Researcher: The target is Fibronectin type 3 and ankyrin repeat domains 1, from Brachionus plicatilis.

Target sequence: MIRPDPPVVGKVTHVTIDLDWSHVKKDSPYARLKFIVQELSNNNKREWGIIYSGFSTNKTIEGLDPSTEYTFRLCVIGINNERSEYSPSVTVRTTKEPLNGEAFHKAIMLDRRSELEQMLQSSIGHRLLQIPDKFGNLPLMIAIIRNNFE

Starting nanobody, numbered sequentially: QVQLVESGGSLVQPGGSLRLSCAASGRTSSLHVMGWFRQAPGKEREFVAAISLDYDYANYADSAKGRFTLSRDNTKNTVYLQMNSLKPDDTAVYYCAASRRNVVSINDERYTYWGQGTQVTVSS

Structure prediction before any mutation:
Amino acid sequence: MIRPDPPVVGKVTHVTIDLDWSHVKKDSPYARLKFIVQELSNNNKREWGIIYSGFSTNKTIEGLDPSTEYTFRLCVIGINNERSEYSPSVTVRTTKEPLNGEAFHKAIMLDRRSELEQMLQSSIGHRLLQIPDKFGNLPLMIAIIRNNFE
Amino acid sequence: QVQLVESGGSLVQPGGSLRLSCAASGRTSSLHVMGWFRQAPGKEREFVAAISLDYDYANYADSAKGRFTLSRDNTKNTVYLQMNSLKPDDTAVYYCAASRRNVVSINDERYTYWGQGTQVTVSS
Repeated sequence: MIRPDPPVVGKVTHVTIDLDWSHVKKDSPYARLKFIVQELSNNNKREWGIIYSGFSTNKTIEGLDPSTEYTFRLCVIGINNERSEYSPSVTVRTTKEPLNGEAFHKAIMLDRRSELEQMLQSSIGHRLLQIPDKFGNLPLMIAIIRNNFE
Repeated sequence: QVQLVESGGSLVQPGGSLRLSCAASGRTSSLHVMGWFRQAPGKEREFVAAISLDYDYANYADSAKGRFTLSRDNTKNTVYLQMNSLKPDDTAVYYCAASRRNVVSINDERYTYWGQGTQVTVSS
């Protein structure tokens, strides 16, 4: 099996990274390829986790931290279960959390009412309501989650 | 927010079989990976197996391959570890673990939620 080129990085947010590896299928002599995509551990730089296994040629990686580097690689598995060498890795950094959204989300989770009122009355208060956390939850969703446990 | 409860641990003879269950409760829609680790007396906790709840992929430690099978029910709230051909070396407390990230990994630091454990003892 020929070693593939690395995944191509598409759109990047503060909590997501789009990856595309359709070029691997285009360049391959094989009609059907299975892909294994891995992410390097930030805590143990020798450990790779599997973030995708299947036949698709793209994936949006979710649940990421803002302003954080993430490293990815892929390999392909052919018809006879023959596995390629891993691609070279690609490293990409998520963007900064917009508009102090982390502080706003924490204030909701901790029921810091006075702090919430100050943030909402600021010039950016309306925009804070639209910032998702790393799990995709908007501030309203976080408030509902908090009430479900109290 | 998520609680994991293991069951099925028991005393068995070498060569026997056991099926462990891990039931997740609470905000289970946030879970993307579930798996099993084990800890024998005097040893560090080690990876056994983990499965994606989102796509068809499971990973097994070398010591588990060919003997253990990890599966899940269709509701994604419960995973099972079928353990066959048990050996004394399999004696340990078995812990269920779960992750909010869609990453199947041998690294226990990637797992957010942990059960209390279930004892498996393989002895004649």

Every structure and binding outcome here is computed, not measured.

The first design changes Y to L at position 55 in CDR2 and R to Y at 101 in CDR3. Y55 lies against the target's I51, Y52 and S53, hydrogen-bonding to the strand's backbone. R101 forms a salt bridge with target E39 and a hydrogen bond to E62's backbone. Is the hold reduced?

Modeller: Yes, the predicted hold is greatly reduced, and no reliable pose emerges. Both edits remove polar links, so either could be responsible.

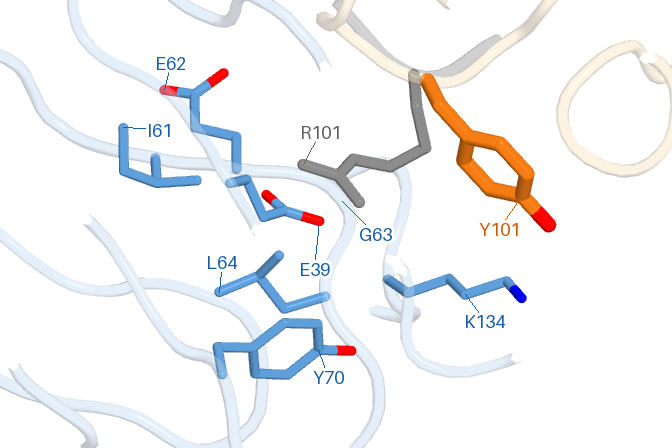
R to Y at 101, overlaid on the earlier pose near E39 and E62, with old side chains gray, new ones orange and target residues blue. Each close-up shows one of several predicted models, with close polar atoms joined by dashes; the text counts only contacts that most of the models share.

Researcher: Take A to T at position 58 in CDR2, with R to K at 100 and T to N at 112 in CDR3. Only R100 touches the target steadily, at F135. Is this design worse than the start?

Modeller: No, it's predicted to bind better, and becomes the template. None of the new residues makes a lasting contact. The binder's N107 gains a hydrogen bond to target E47, perhaps through an indirect loop adjustment.

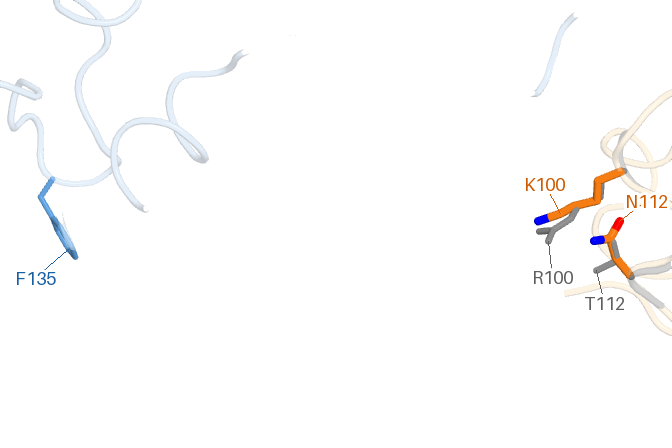
R to K at 100 and T to N at 112, with target F135.

Researcher: With Y to I at position 55 and N to S at 102, is binding tightened or loosened? Y55 has those backbone bonds, while N102 grazes target I50, I51 and K59.

Modeller: Tightened, by the look of the prediction, so both edits enter the template. I55 rests on target Y52 and S53, and S102 brushes I50 and I51. The tyrosine's hydrogen bonds appear dispensable, though neither edit can be credited alone.

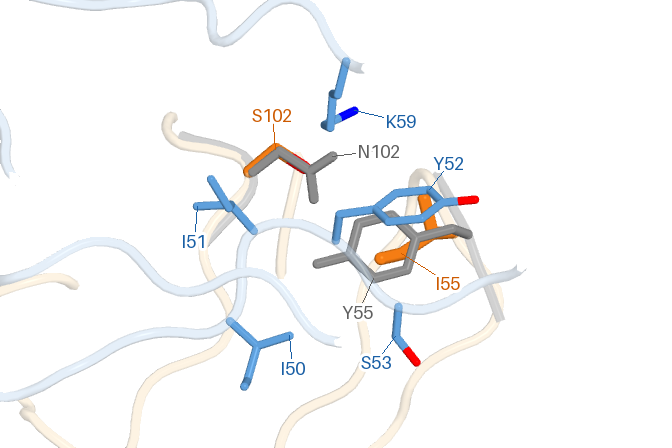
Y to I at 55 and N to S at 102, beside target I50 through S53 and K59.

Researcher: Consider N to D at position 107 and R to L at 110. N107 hydrogen-bonds to target N43 and E47, and R110 forms salt bridges with E39 and E47. Does this design retain less affinity?

Modeller: Yes, far less is predicted. D107 keeps only N43, L110 has no stable partner, and the binder's S105 loses its bond to E47. Adding negative charge while removing positive charge probably suits this acidic patch poorly.

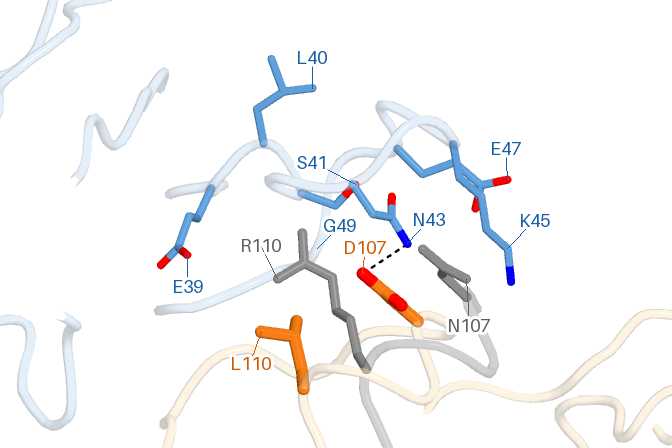
N to D at 107 and R to L at 110, near target E39, N43 and E47.

Researcher: Suppose the template acquires I to P at position 55 and E to D at 109. I55 touches target Y52 and S53; E109 bonds to N43 and touches K45. Which way would binding move?

Modeller: Sharply downward, the model suggests. P55 loses its contacts, D109 keeps only N43, and the binder's R110 loses its bond to target E47's backbone. Proline's rigidity and aspartate's shorter reach could both contribute.

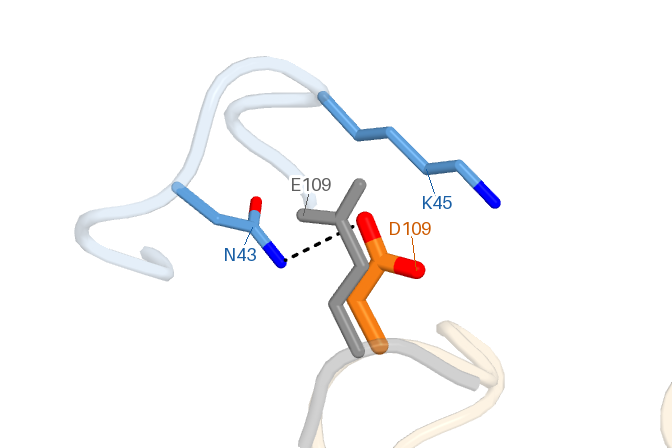
E to D at 109, beside target N43 and K45.

Researcher: Describe the effect of R to K at positions 101 and 110, with S to N at 105. Both arginines pair with target E39, while R110 and S105 bond to E47.

Modeller: Predicted affinity falls steeply, with no dependable pose. Lysine preserves charge but lacks arginine's flat, branched hydrogen-bonding group, so charge alone may be insufficient. N105 could also be the cause.

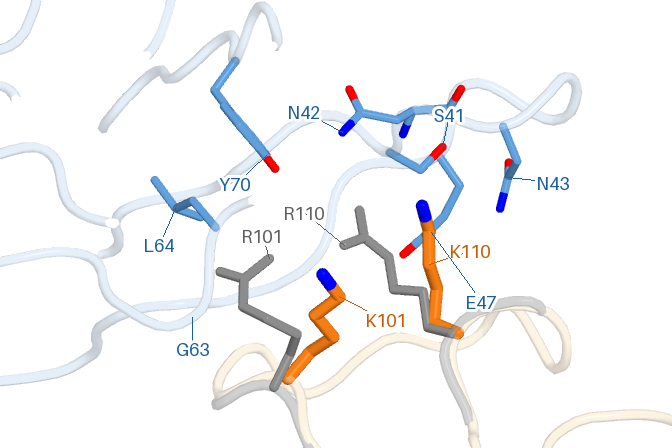
R to K at 101 and 110, overlaid on the earlier pose near target E47 and G63.

Researcher: Does R to K at position 101 with E to Y at 109 reduce the hold? The old residues engage target E39 and N43, respectively.

Modeller: Yes, the computed hold is much reduced, and the binder's placement is uncertain. Lysine may be unable to span target E39 and E62's backbone, though the bulky Y109 confounds that reading.

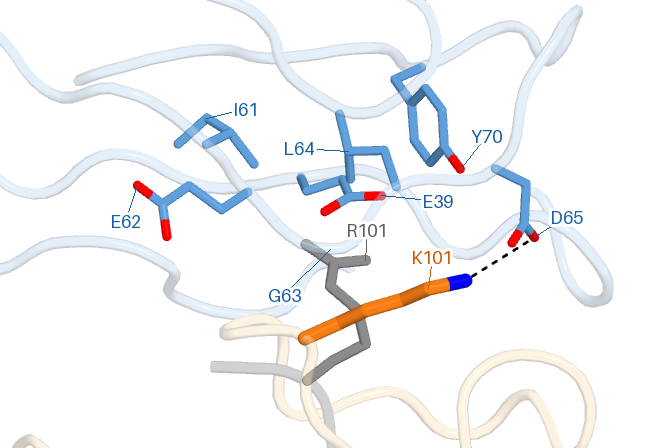
R to K at 101, near target E39, E62 and G63.

Researcher: Take R to H at position 101 and V to F at 104. R101 bridges to target E39, and V104 pairs backbone to backbone with I50. Is this worse than the template?

Modeller: Yes, predicted binding is far worse, without a trustworthy pose. Histidine is shorter and mostly uncharged, so it probably cannot supply the salt bridge. Phenylalanine might also disturb the backbone pairing.

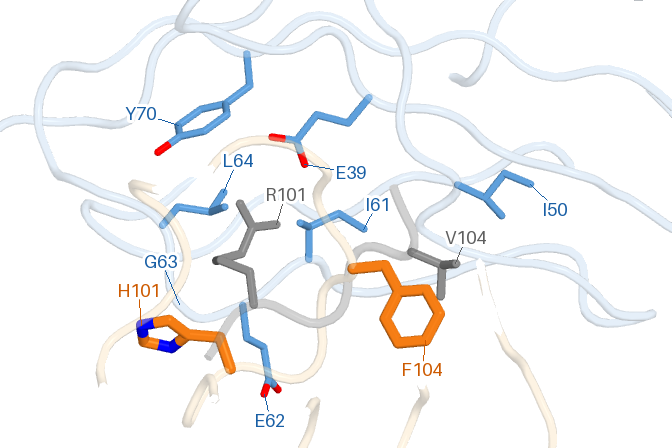
R to H at 101 and V to F at 104, near target E39, I50 and E62.

Researcher: Do I to L at position 55, Y to Q at 57 and N to R at 107 tighten or loosen binding? I55 touches target Y52 and S53, Y57 covers I50 and S53, and N107 bonds to N43 and E47.

Modeller: They loosen it greatly in the prediction, leaving no clear pose. Glutamine may cover target I50 poorly, and arginine may be too long for asparagine's bonds.

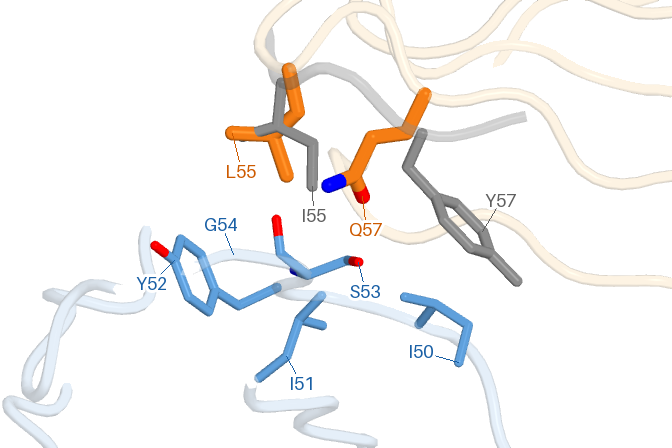
I to L at 55 and Y to Q at 57, overlaid on the earlier pose along target I50 through G54.

Researcher: Consider V to M at position 103 and V to Y at 104. V103 sits against target G49 and I51, beside V104's backbone bond to I50. Is less affinity retained?

Modeller: Yes, much less is expected, and no convincing pose forms. Valine is compact and favors extended backbones, so larger replacements may spoil the close approach to the target's strand.

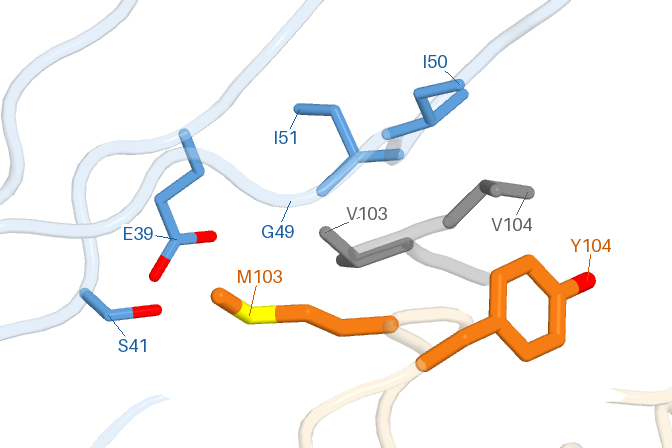
V to M at 103 and V to Y at 104, near target G49, I50 and I51.

Researcher: Where would binding move with Y to P at position 57 and V to W at 104? Both old residues contact target I50.

Modeller: Far downward, most likely; the model cannot place the binder reliably. Proline removes an aromatic surface and constrains CDR2, while tryptophan may crowd the backbone pairing.

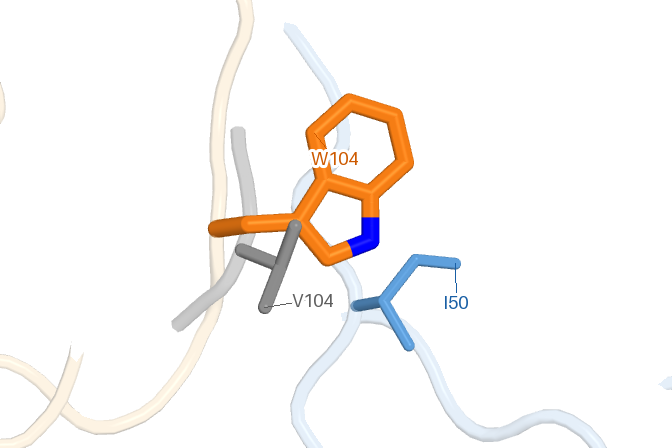
V to W at 104, overlaid on the earlier pose beside target I50.

Researcher: Describe the effect of V to F at position 103 and E to L at 109. V103 touches target G49 and I51, and E109 bonds to N43.

Modeller: Predicted affinity drops heavily, with the pose unresolved. Phenylalanine may not fit valine's space, and leucine's side chain cannot hydrogen-bond.

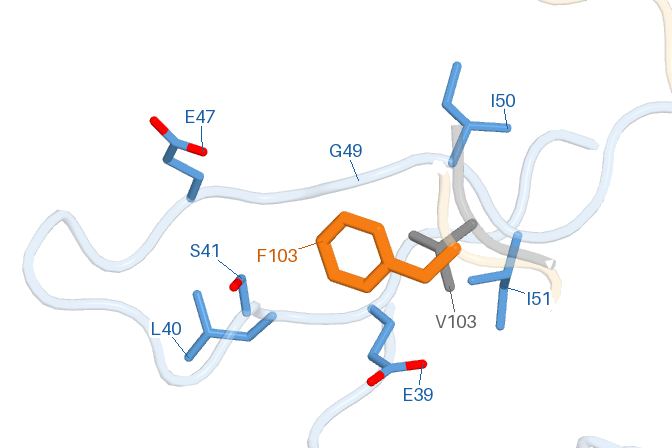
V to F at 103, near target G49, I50 and I51.

Researcher: Does I to L at position 55 with R to Y at 101 reduce this template's hold? I55 touches target Y52 and S53, and R101 links E39 and E62.

Modeller: Yes, the modelled hold is far weaker, with no credible pose. This time position 55 has no hydrogen bonds to surrender, which points toward the lost arginine, although leucine is never tested alone.

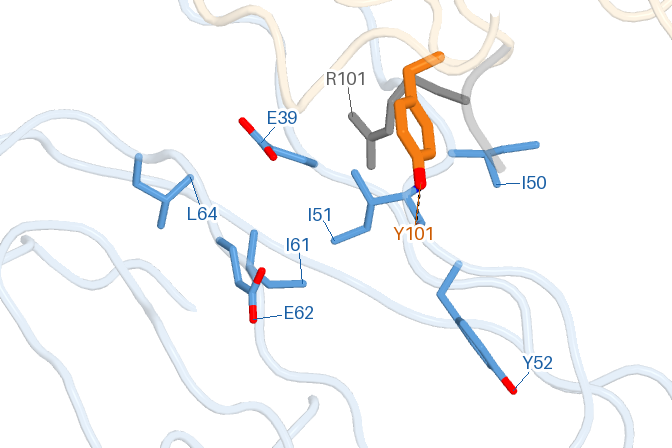
R to Y at 101, near target E39, I61 and E62.

Researcher: Take S to F at position 29 in CDR1 and S to H at 102. S29 has no regular partner, and S102 skims target I50 and I51. Is binding worse?

Modeller: Yes, far worse in the prediction. F29 makes no stable contact, and H102 merely adds glancing touches to target K59 and E62. These contacts don't explain the drop.

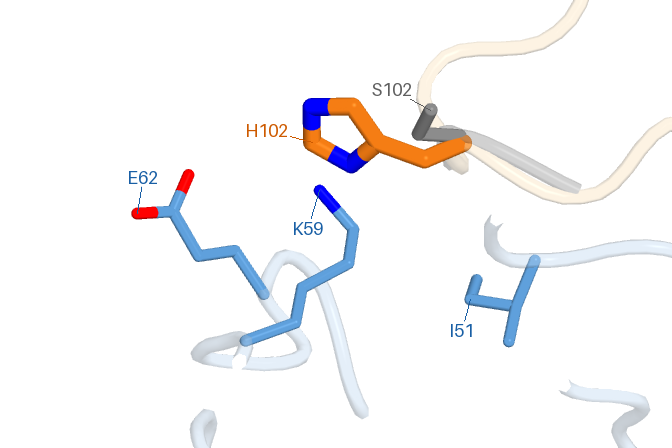
S to H at 102, with the old binder overlaid on the new pose near target I51, K59 and E62.

Researcher: With I to F at position 55 and R to Y at 110, is binding tightened or loosened? I55 touches target Y52 and S53, while R110 forms salt bridges with E39 and E47.

Modeller: Tightened, according to the model, and this becomes the template. F55 spreads across target I50 through S53, and Y110 hydrogen-bonds to E39. The binder's N107 and E109 gain bonds to target S41, while its S105 and D108 lose their links to E47 and K45. Broader packing and rearranged hydrogen bonds plausibly outweigh the lost salt bridges.

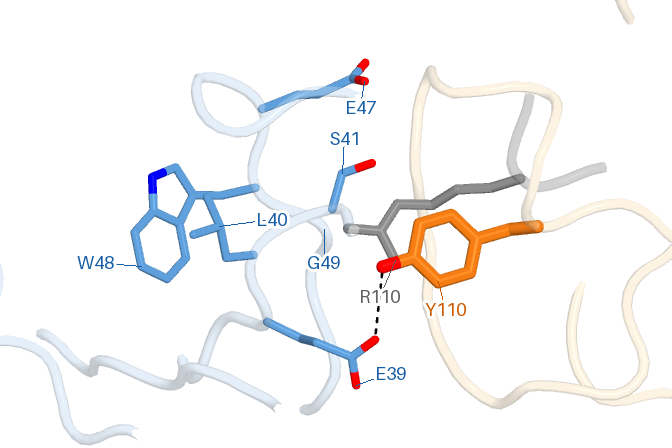
R to Y at 110, near target E39, S41 and E47.

Researcher: Consider I to L at position 106, E to I at 109 and Y to F at 110. I106 rests on target E47, E109 bonds to S41 and N43, and Y110 bonds to E39. Is less affinity retained?

Modeller: Yes, less is predicted. L106 still touches target E47, but I109 and F110 only lean on N43 and S41, respectively. Losing their hydrogen bonds probably costs binding, and the template stays.

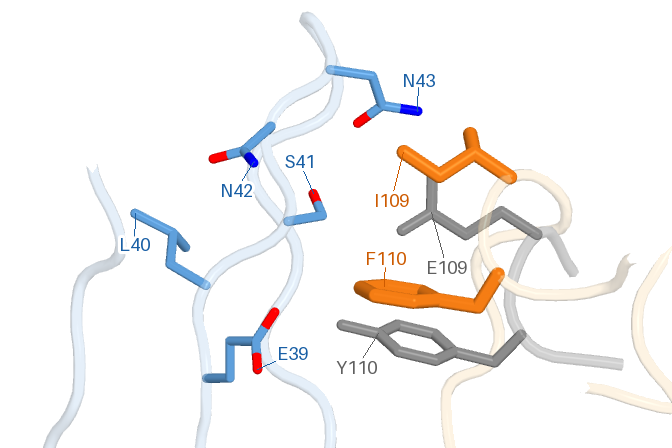
E to I at 109 and Y to F at 110, near target E39, S41 and N43.

Researcher: Which design is best overall?

Modeller: The template carrying F55, T58, K100, S102, Y110 and N112, which is predicted to bind far better than the start.

Its sequence is: QVQLVESGGSLVQPGGSLRLSCAASGRTSSLHVMGWFRQAPGKEREFVAAISLDFDYTNYADSAKGRFTLSRDNTKNTVYLQMNSLKPDDTAVYYCAASKRSVVSINDEYYNYWGQGTQVTVSS

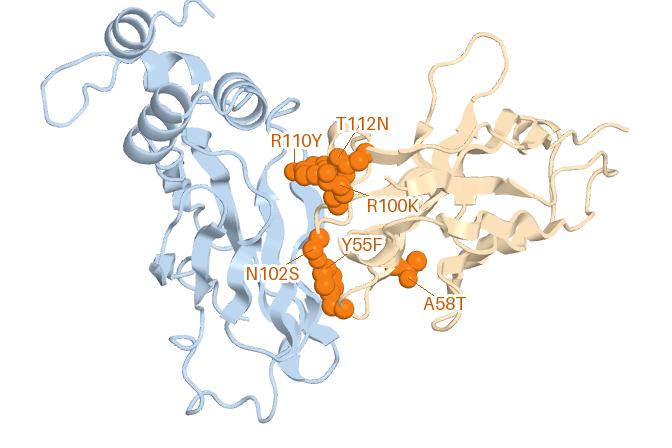
The final complex, with the target pale blue, the binder pale orange and side chains that differ from the start as orange spheres.

Researcher: What does this target want from a binder?

Modeller: The predictions favor covering the target's G49 to S53 strand with aromatic F55 and Y57 and compact V103, while V104 pairs with I50's backbone. They favor arginine at 101, linking target E39 and E62; every design replacing it fares far worse. Around target E39, S41, N43 and E47, they favor the hydrogen-bonding N107, E109 and Y110, with I106 alongside. Position 110 need not be positive.

They disfavor bulk at 103 and 104, proline at 55 or 57, and purely hydrophobic side chains at 109 and 110. Since every design combines edits, each preference remains an inference.